# Refining an antibody Fv against a BlaI/MecI/CopY family regulator

The target is a BlaI/MecI/CopY family transcriptional regulator from Eubacteriales, possibly a single domain of the protein. Its binding site is largely helical, with neighbouring strands and loops, and mixes lysines and threonines with hydrophobic side chains.

Target sequence: MLKKTITPIEKKVMMSIWCTDHPMALAELVQTVNNRYGTDWKPQTISTYLAKLVVKKYLRFERAGRVFLYYPEVTQEEFTIHELKDFFEYYDTFNGEDFLNALQESGKLTPEDLAEIKQFLDSSEK

Starting Fv, heavy chain (HC) and light chain (LC): VH: EVQLQQSGAEVVRSGASVKLSCTASGFTGPYYIVHWVKQRPEKGLEWIGWINSLGDTTYVPKFQGKATMTADTSSNTAYLQLSSLTSEDTAVYYCNAMLLGDEDSSYYWGQGTLVTVSA VL: DIVMTQSQKFMSTSVGDRVSITCKASQNVDEELAWYQQKPGQSPKLMIYSVSSRETGVPDRFTGSGSGTDFTLTISNMQSEDLADYFCQQEDGDTMTFGAGTKLELK

Predicted structure:
Amino acid sequence: MLKKTITPIEKKVMMSIWCTDHPMALAELVQTVNNRYGTDWKPQTISTYLAKLVVKKYLRFERAGRVFLYYPEVTQEEFTIHELKDFFEYYDTFNGEDFLNALQESGKLTPEDLAEIKQFLDSSEK
Amino acid sequence: EVQLQQSGAEVVRSGASVKLSCTASGFTGPYYIVHWVKQRPEKGLEWIGWINSLGDTTYVPKFQGKATMTADTSSNTAYLQLSSLTSEDTAVYYCNAMLLGDEDSSYYWGQGTLVTVSA
Amino acid sequence: DIVMTQSQKFMSTSVGDRVSITCKASQNVDEELAWYQQKPGQSPKLMIYSVSSRETGVPDRFTGSGSGTDFTLTISNMQSEDLADYFCQQEDGDTMTFGAGTKLELK
């Protein structure tokens, strides 16, 4: 396994980073995470989880003047693919139709998502 | 090399005070929090509290008034002062921190400092 | 305050055995649970973090499992160098709490 698992709190920190269009320092991360999840976590709490994510190779840091900026080393796409692979490895038998039906019933697929899925499936038949 | 280096063993009289040090080196990333942990021979590990690079602290209630944590950011050194020493303070005291280096980011423990309180 | 309980203080074992050490948290710890090994005269050594992730250099025979409040460290094919004290630990970025430890001894 190339990437270590992350905890529910670490996922919230990563999601906040992935959904922000620029690298953040600790102060902005604290506010971003707390605003996104309605929490009141202190800077020392967020800094601990940032360090854990660096140790797990999900983040890297760069000094920028008097602060450090955090950059994802794992993209949200890479993480999602990894999670899906782990999910499928738990099952000896898998019904692709049941999976696609459940995904469609989730109500999370947009018309654009459906078009992307169709395009992907068409390319994979070649 | 990334490491936490603690000060040497102490033998001190009951009623006195002692100040222990823990110095972080070799890291290149942020250095935010140092934890202090007490271990007596027949007891497990007891968390004392933490101190951050801004000097903020949190203490377990049992150690409020017993322990005082300070830090010197210019030397990356955290201190633990223990006051009004009794035989119950005889223990090994560890510091613990996550230190972020270019390739050696991890959880680090100091080697421990033995404090022996004599009558 | 979170209490971490290791109900067995001592466990007798033999080389080659499968050993399971348990830890119970007084409340959900959100997978922020670690296992430490400690030998006499040494600092604690991190073995497992985030319930099931092995630290670099830890042999595959060490596995962590559990969820919610109940956690287990399992050593398959126990080796003589595995005789030590084992502590569970929770840490949530604000507080840190240890179990009282379980000492593995030879039968």

All structures and binding changes described here come from computation, not experiment. Numbering runs sequentially along each chain, without an antibody numbering scheme. Binder residues are marked HC or LC, and unmarked residues belong to the target. Each variant is compared with the baseline, the best design up to that point.

## 1. HC I33E/L100F

HC I33E/L100F underperforms the starting design in silico. HC Ile33 rests against Gln44, whereas glutamate hydrogen-bonds to Ser47 and Thr48. HC Leu100 fits against Ala51, Val54 and Phe61, but the flat phenylalanine ring loses Ala51. Poorer packing or the cost of burying a charge may outweigh the new hydrogen bonds. Neither mutation is kept.

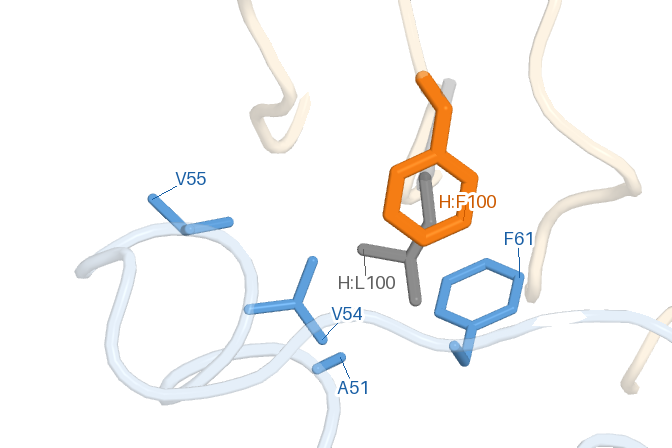
HC L100F beside Ala51, Val54, Val55 and Phe61, with the old side chain gray, the new one orange and target residues blue. These views use one predicted model apiece and draw its polar contacts as dashes; a bond that most other predictions lack is treated as absent in the text.

## 2. LC S53N/G93L

LC S53N/G93L brings a large predicted loss. In the baseline, LC Ser53 in CDR-L2 hydrogen-bonds to Thr5, and LC Gly93 in CDR-L3 only grazes Gln44, Thr45, Thr48 and Tyr49. The variant cannot be placed reliably on the target, so its contacts offer no explanation. The starting design stays.

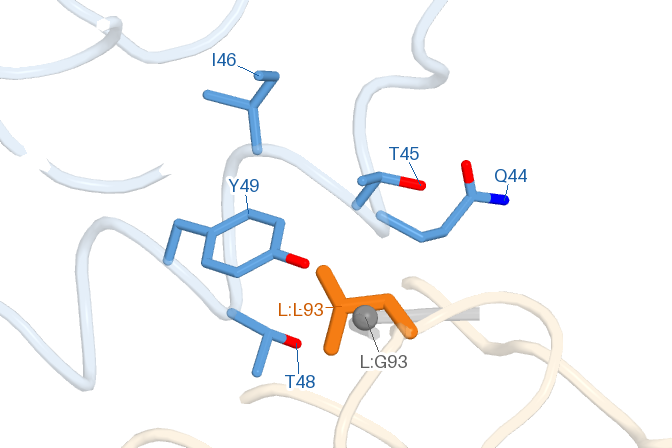
LC G93L near Gln44, Thr45, Thr48 and Tyr49.

## 3. HC I33N with LC G93L

With HC I33N and LC G93L, computed binding goes up. HC Asn33 keeps the packing on Gln44 and adds hydrogen bonds to its backbone and to Ser47 and Thr48, a polar patch suited to a neutral amide. LC Leu93 reaches Ile9, Trp41 and Thr45, apparently filling space that glycine leaves empty, while its backbone bonds to Tyr49. This becomes the baseline, and shows that leucine alone does not account for the loss in variant 2.

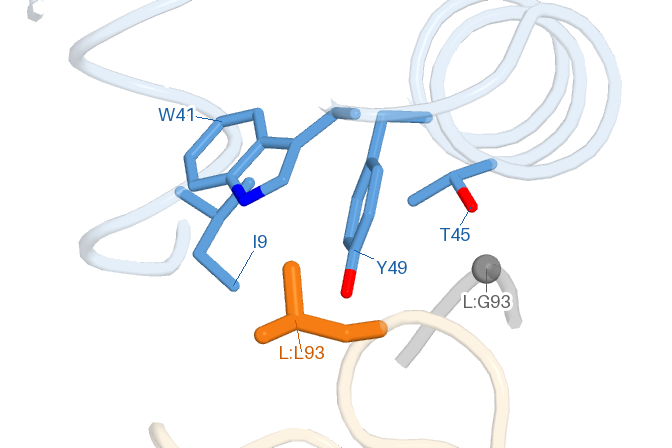
LC G93L with Ile9, Trp41, Thr45 and Tyr49, the old binder overlaid on the new pose.

## 4. HC M98L with LC S53N

The modelled interface improves with HC M98L and LC S53N. In CDR-H3, leucine preserves methionine's packing on Ala51 and Lys52 with a less flexible side chain. LC Ser53 by now only brushes Lys4, but asparagine packs against it and hydrogen-bonds to the backbone and side chain of Thr5. Both mutations are carried forward. The baseline now contains the whole pair from variant 2, whose effect evidently depends on context.

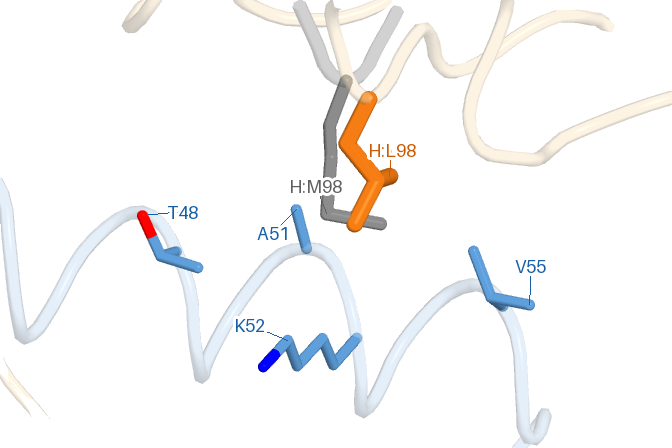
HC M98L among Thr48, Ala51, Lys52 and Val55.

## 5. HC P30L with LC E31G

Combining HC P30L with LC E31G lowers computed binding sharply. HC Pro30 in CDR-H1 lies against Phe61 and Phe68, while leucine retains only Phe68. LC Glu31 in CDR-L1 packs on Thr7 and Pro8, contacts that all but vanish with glycine. Both mutations may also loosen their loops, and neither is adopted.

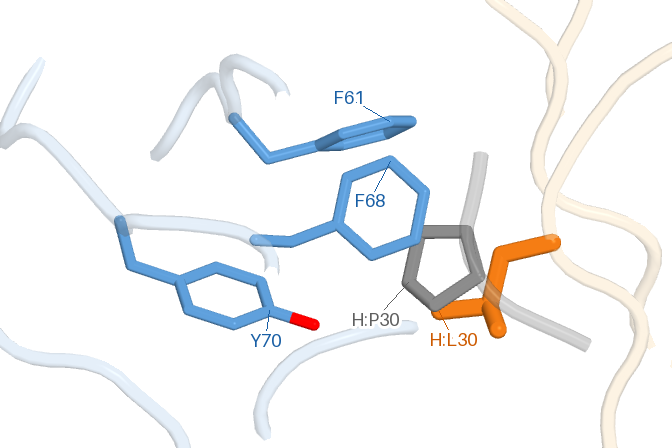
HC P30L next to Phe61, Phe68 and Tyr70.

## 6. LC E32N/L93G

LC E32N/L93G underperforms by a wide margin in silico. LC Glu32 forms a salt bridge with Lys52, hydrogen-bonds to Thr7 and packs on Tyr49; asparagine holds only Tyr49. Glycine at LC position 93 gives up the packing on Ile9 and Trp41. Removing the charge near Glu10 should ease repulsion, but apparently not enough to compensate. The baseline stands.

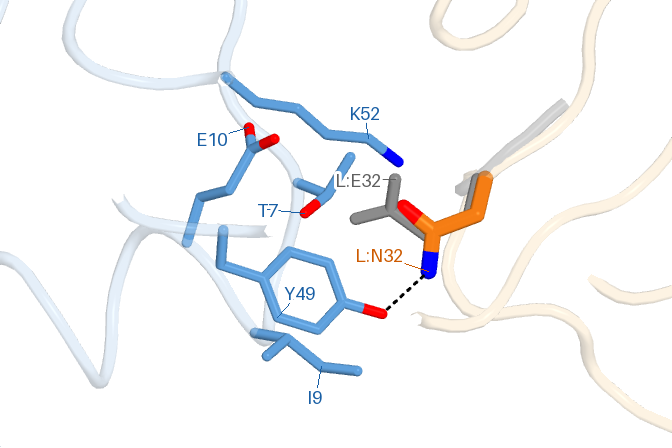
LC E32N with Thr7, Ile9, Glu10, Tyr49 and Lys52.

## 7. HC W50Q with LC N53D

HC W50Q with LC N53D gives a predicted loss. HC Trp50 in CDR-H2 lays its broad ring against Gln44, whereas glutamine finds no lasting partner. LC Asp53 keeps asparagine's contacts and adds a salt bridge to Lys56. Exposed salt bridges often contribute little, and this one may not repay the missing ring. The pair is discarded.

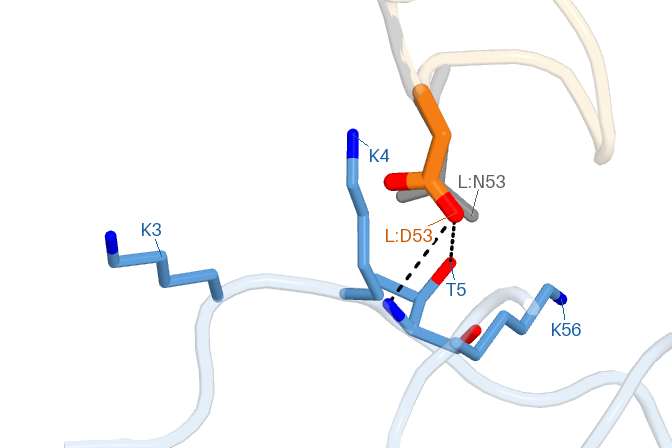
LC N53D beside Lys3, Lys4, Thr5 and Lys56.

## 8. HC G29A with LC E31D

The modelled interface deteriorates markedly with HC G29A and LC E31D. HC position 29 stays at the fringe of Phe61 with either side chain. LC Asp31 keeps glutamate's charge but scarcely reaches Thr7 and Pro8, and neighbouring LC Asp30 loses Ile9. Side-chain length may therefore matter at LC position 31, although the alanine could also strain its loop. The baseline is unchanged.

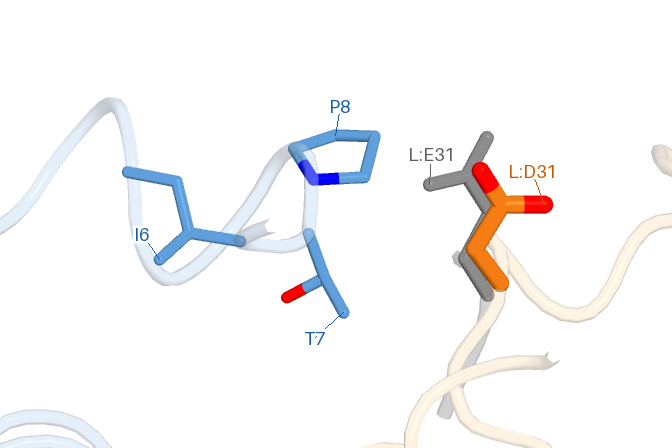
LC E31D near Ile6, Thr7 and Pro8.

## 9. HC P30A/N33I

HC P30A/N33I produces a large predicted loss. Alanine, like leucine before it, keeps Phe68 but loses Phe61. Isoleucine packs on Thr48 but cannot make asparagine's side-chain hydrogen bonds. New contacts elsewhere, including a salt bridge from HC Asp104 to Lys57, do not make up the difference, and the variant is dropped.

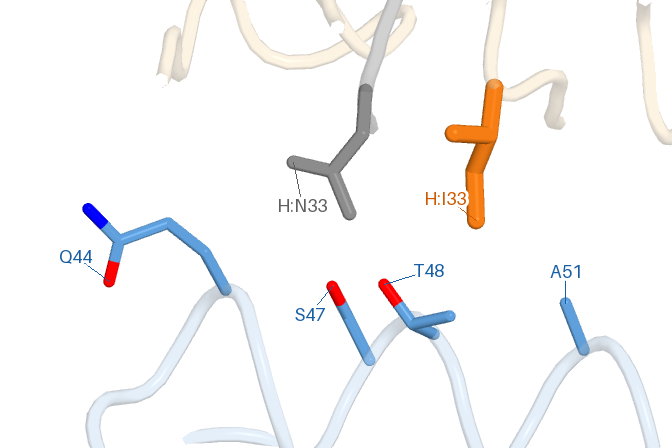
HC N33I facing Gln44, Ser47, Thr48 and Ala51.

## 10. HC G29I with LC R54S

Computed binding goes down with HC G29I and LC R54S. Isoleucine packs on Phe61 and Phe68, which glycine hardly touches, but HC Pro30 loses Phe61 and HC Asn33 loses its bond to the Gln44 backbone. The added bulk seems to displace existing contacts. LC position 54 bonds to Lys4 through its backbone, so serine preserves that link. Neither mutation is retained.

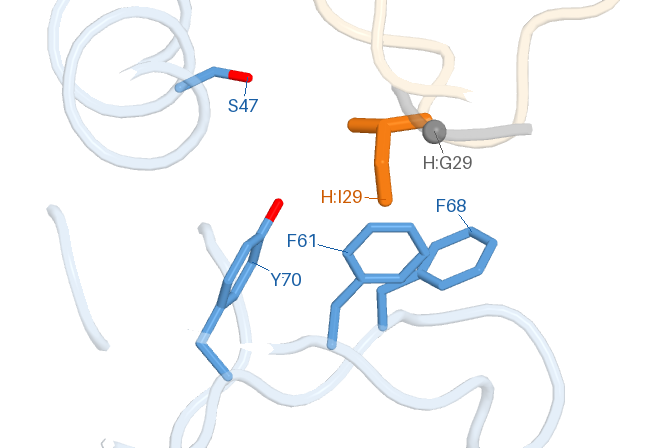
HC G29I with Ser47, Phe61, Phe68 and Tyr70, the old binder overlaid on the new pose.

## 11. HC Y107W with LC E91D

HC Y107W with LC E91D outperforms the baseline in silico. Tyrosine packs on Lys52, and the larger tryptophan covers Val55 as well. LC Asp91 maintains glutamate's salt bridge to Lys52 with a shorter side chain. Nearby, LC Asp92 gains a hydrogen bond to Tyr49 and LC Asp94 to the Thr45 backbone, suggesting that CDR-L3 seats more closely. The pair joins the baseline.

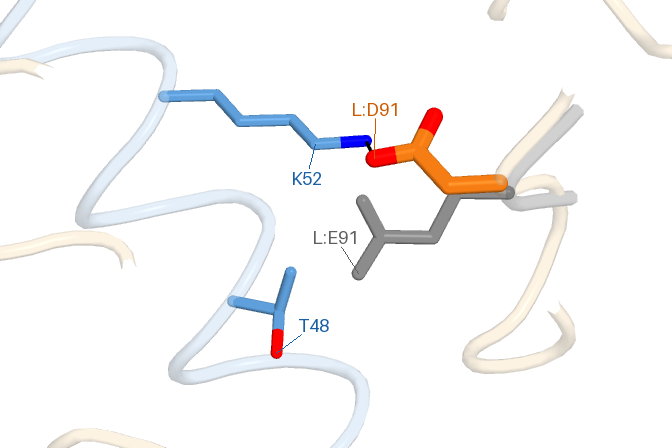
LC E91D beside Thr48 and Lys52.

## 12. HC N33I with LC E32N

A steep predicted loss follows HC N33I with LC E32N. These mutations remove the amide that bonds to Thr48 and a carboxylate that pairs with Lys52. No dependable pose emerges, so the new contacts are unknown, but the result agrees with variants 6 and 9. The baseline holds.

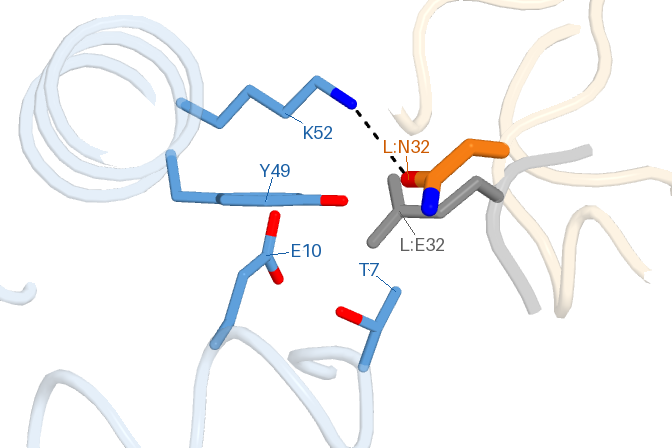
LC E32N with Thr7, Glu10, Tyr49 and Lys52.

## 13. HC W107M with LC E31V

With HC W107M and LC E31V, the modelled interface deteriorates substantially. Methionine makes no stable contact where tryptophan covers Lys52 and Val55. Valine touches Thr7 but misses Pro8, and LC Asp30 again loses Ile9. Hydrophobicity without the necessary reach appears insufficient, and both mutations are set aside.

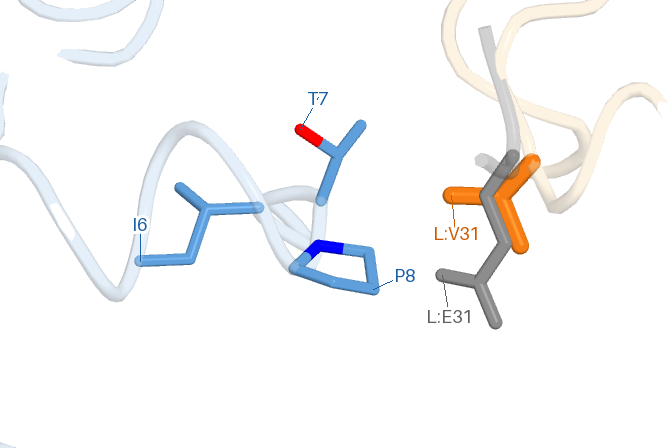
LC E31V near Ile6, Thr7 and Pro8.

## 14. HC P30Y with LC N53D

HC P30Y with LC N53D sends computed binding far down. Tyrosine lies against Arg63 instead of proline's partner, Phe68. Aspartate keeps the hydrogen bonds to Thr5, but loses Lys4 and this time forms no salt bridge. HC Leu98 and HC Trp107 lose Lys52, and HC Ser105 loses Val55, suggesting that the heavy chain shifts. The baseline is retained.

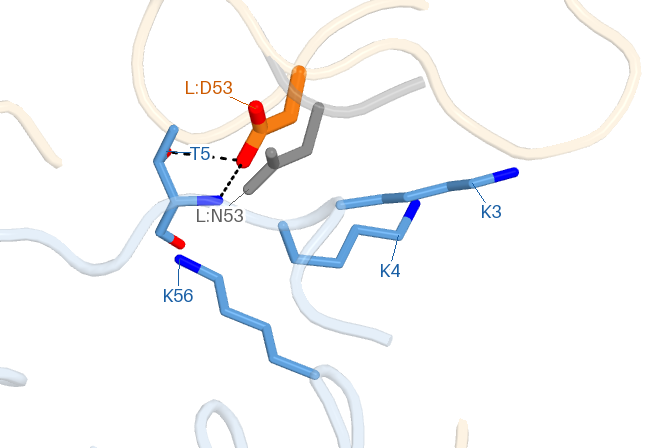
LC N53D with Lys3, Lys4, Thr5 and Lys56.

## 15. HC S105I with LC E32Y

HC S105I with LC E32Y greatly underperforms in silico. Isoleucine replaces a small serine resting on Val55, and tyrosine removes the charge that LC Glu32 offers Lys52. Crowding and the missing salt bridge are plausible causes, but the pose is too uncertain to show either. The pair is not kept.

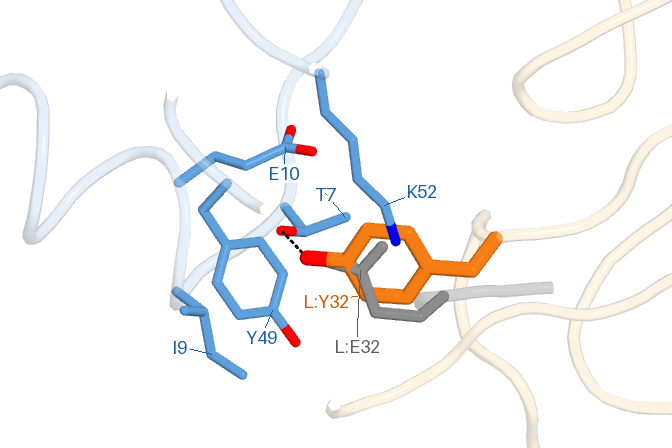
LC E32Y among Thr7, Ile9, Glu10, Tyr49 and Lys52.

## What the target asks of a binder

The best design is variant 11, carrying HC I33N/M98L/Y107W and LC S53N/E91D/G93L. Its interface is modelled with confidence, and its predicted binding far exceeds that of the starting design.

Final sequence: VH: EVQLQQSGAEVVRSGASVKLSCTASGFTGPYYNVHWVKQRPEKGLEWIGWINSLGDTTYVPKFQGKATMTADTSSNTAYLQLSSLTSEDTAVYYCNALLLGDEDSSWYWGQGTLVTVSA VL: DIVMTQSQKFMSTSVGDRVSITCKASQNVDEELAWYQQKPGQSPKLMIYSVSNRETGVPDRFTGSGSGTDFTLTISNMQSEDLADYFCQQDDLDTMTFGAGTKLELK

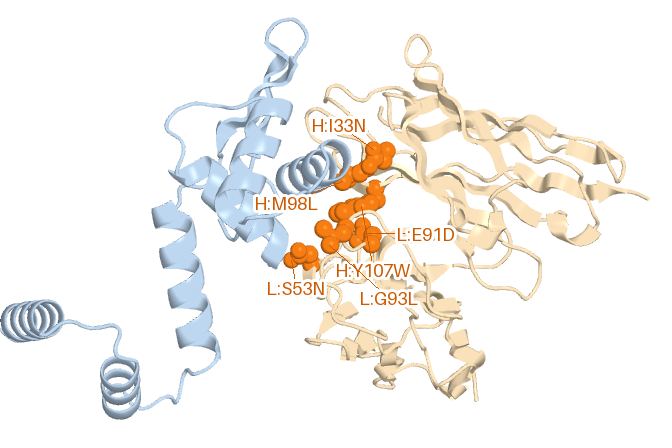
The final complex, with the target pale blue, the binder pale orange and side chains that differ from the start as orange spheres.

Because mutations come in pairs, individual contributions remain inferences. The predictions favor surrounding Lys52 with carboxylates from LC Glu32 and LC Asp91 and with packing from HC Leu98 and HC Trp107. Hydrophobic surfaces suit leucine, with HC Leu100 on Ala51, Val54 and Phe61, and LC Leu93 on Ile9 and Trp41. Neutral amides suit the threonines, with HC Asn33 at Thr48 and LC Asn53 at Thr5.

They also favor keeping HC Pro30 on Phe68, HC Trp50 on Gln44 and the long LC Glu31 on Thr7 and Pro8. The changes they discourage are removing the charge at LC position 32, shortening LC Glu31, replacing HC Pro30, enlarging HC Gly29, and exchanging either asparagine for an acid or HC Asn33 for isoleucine.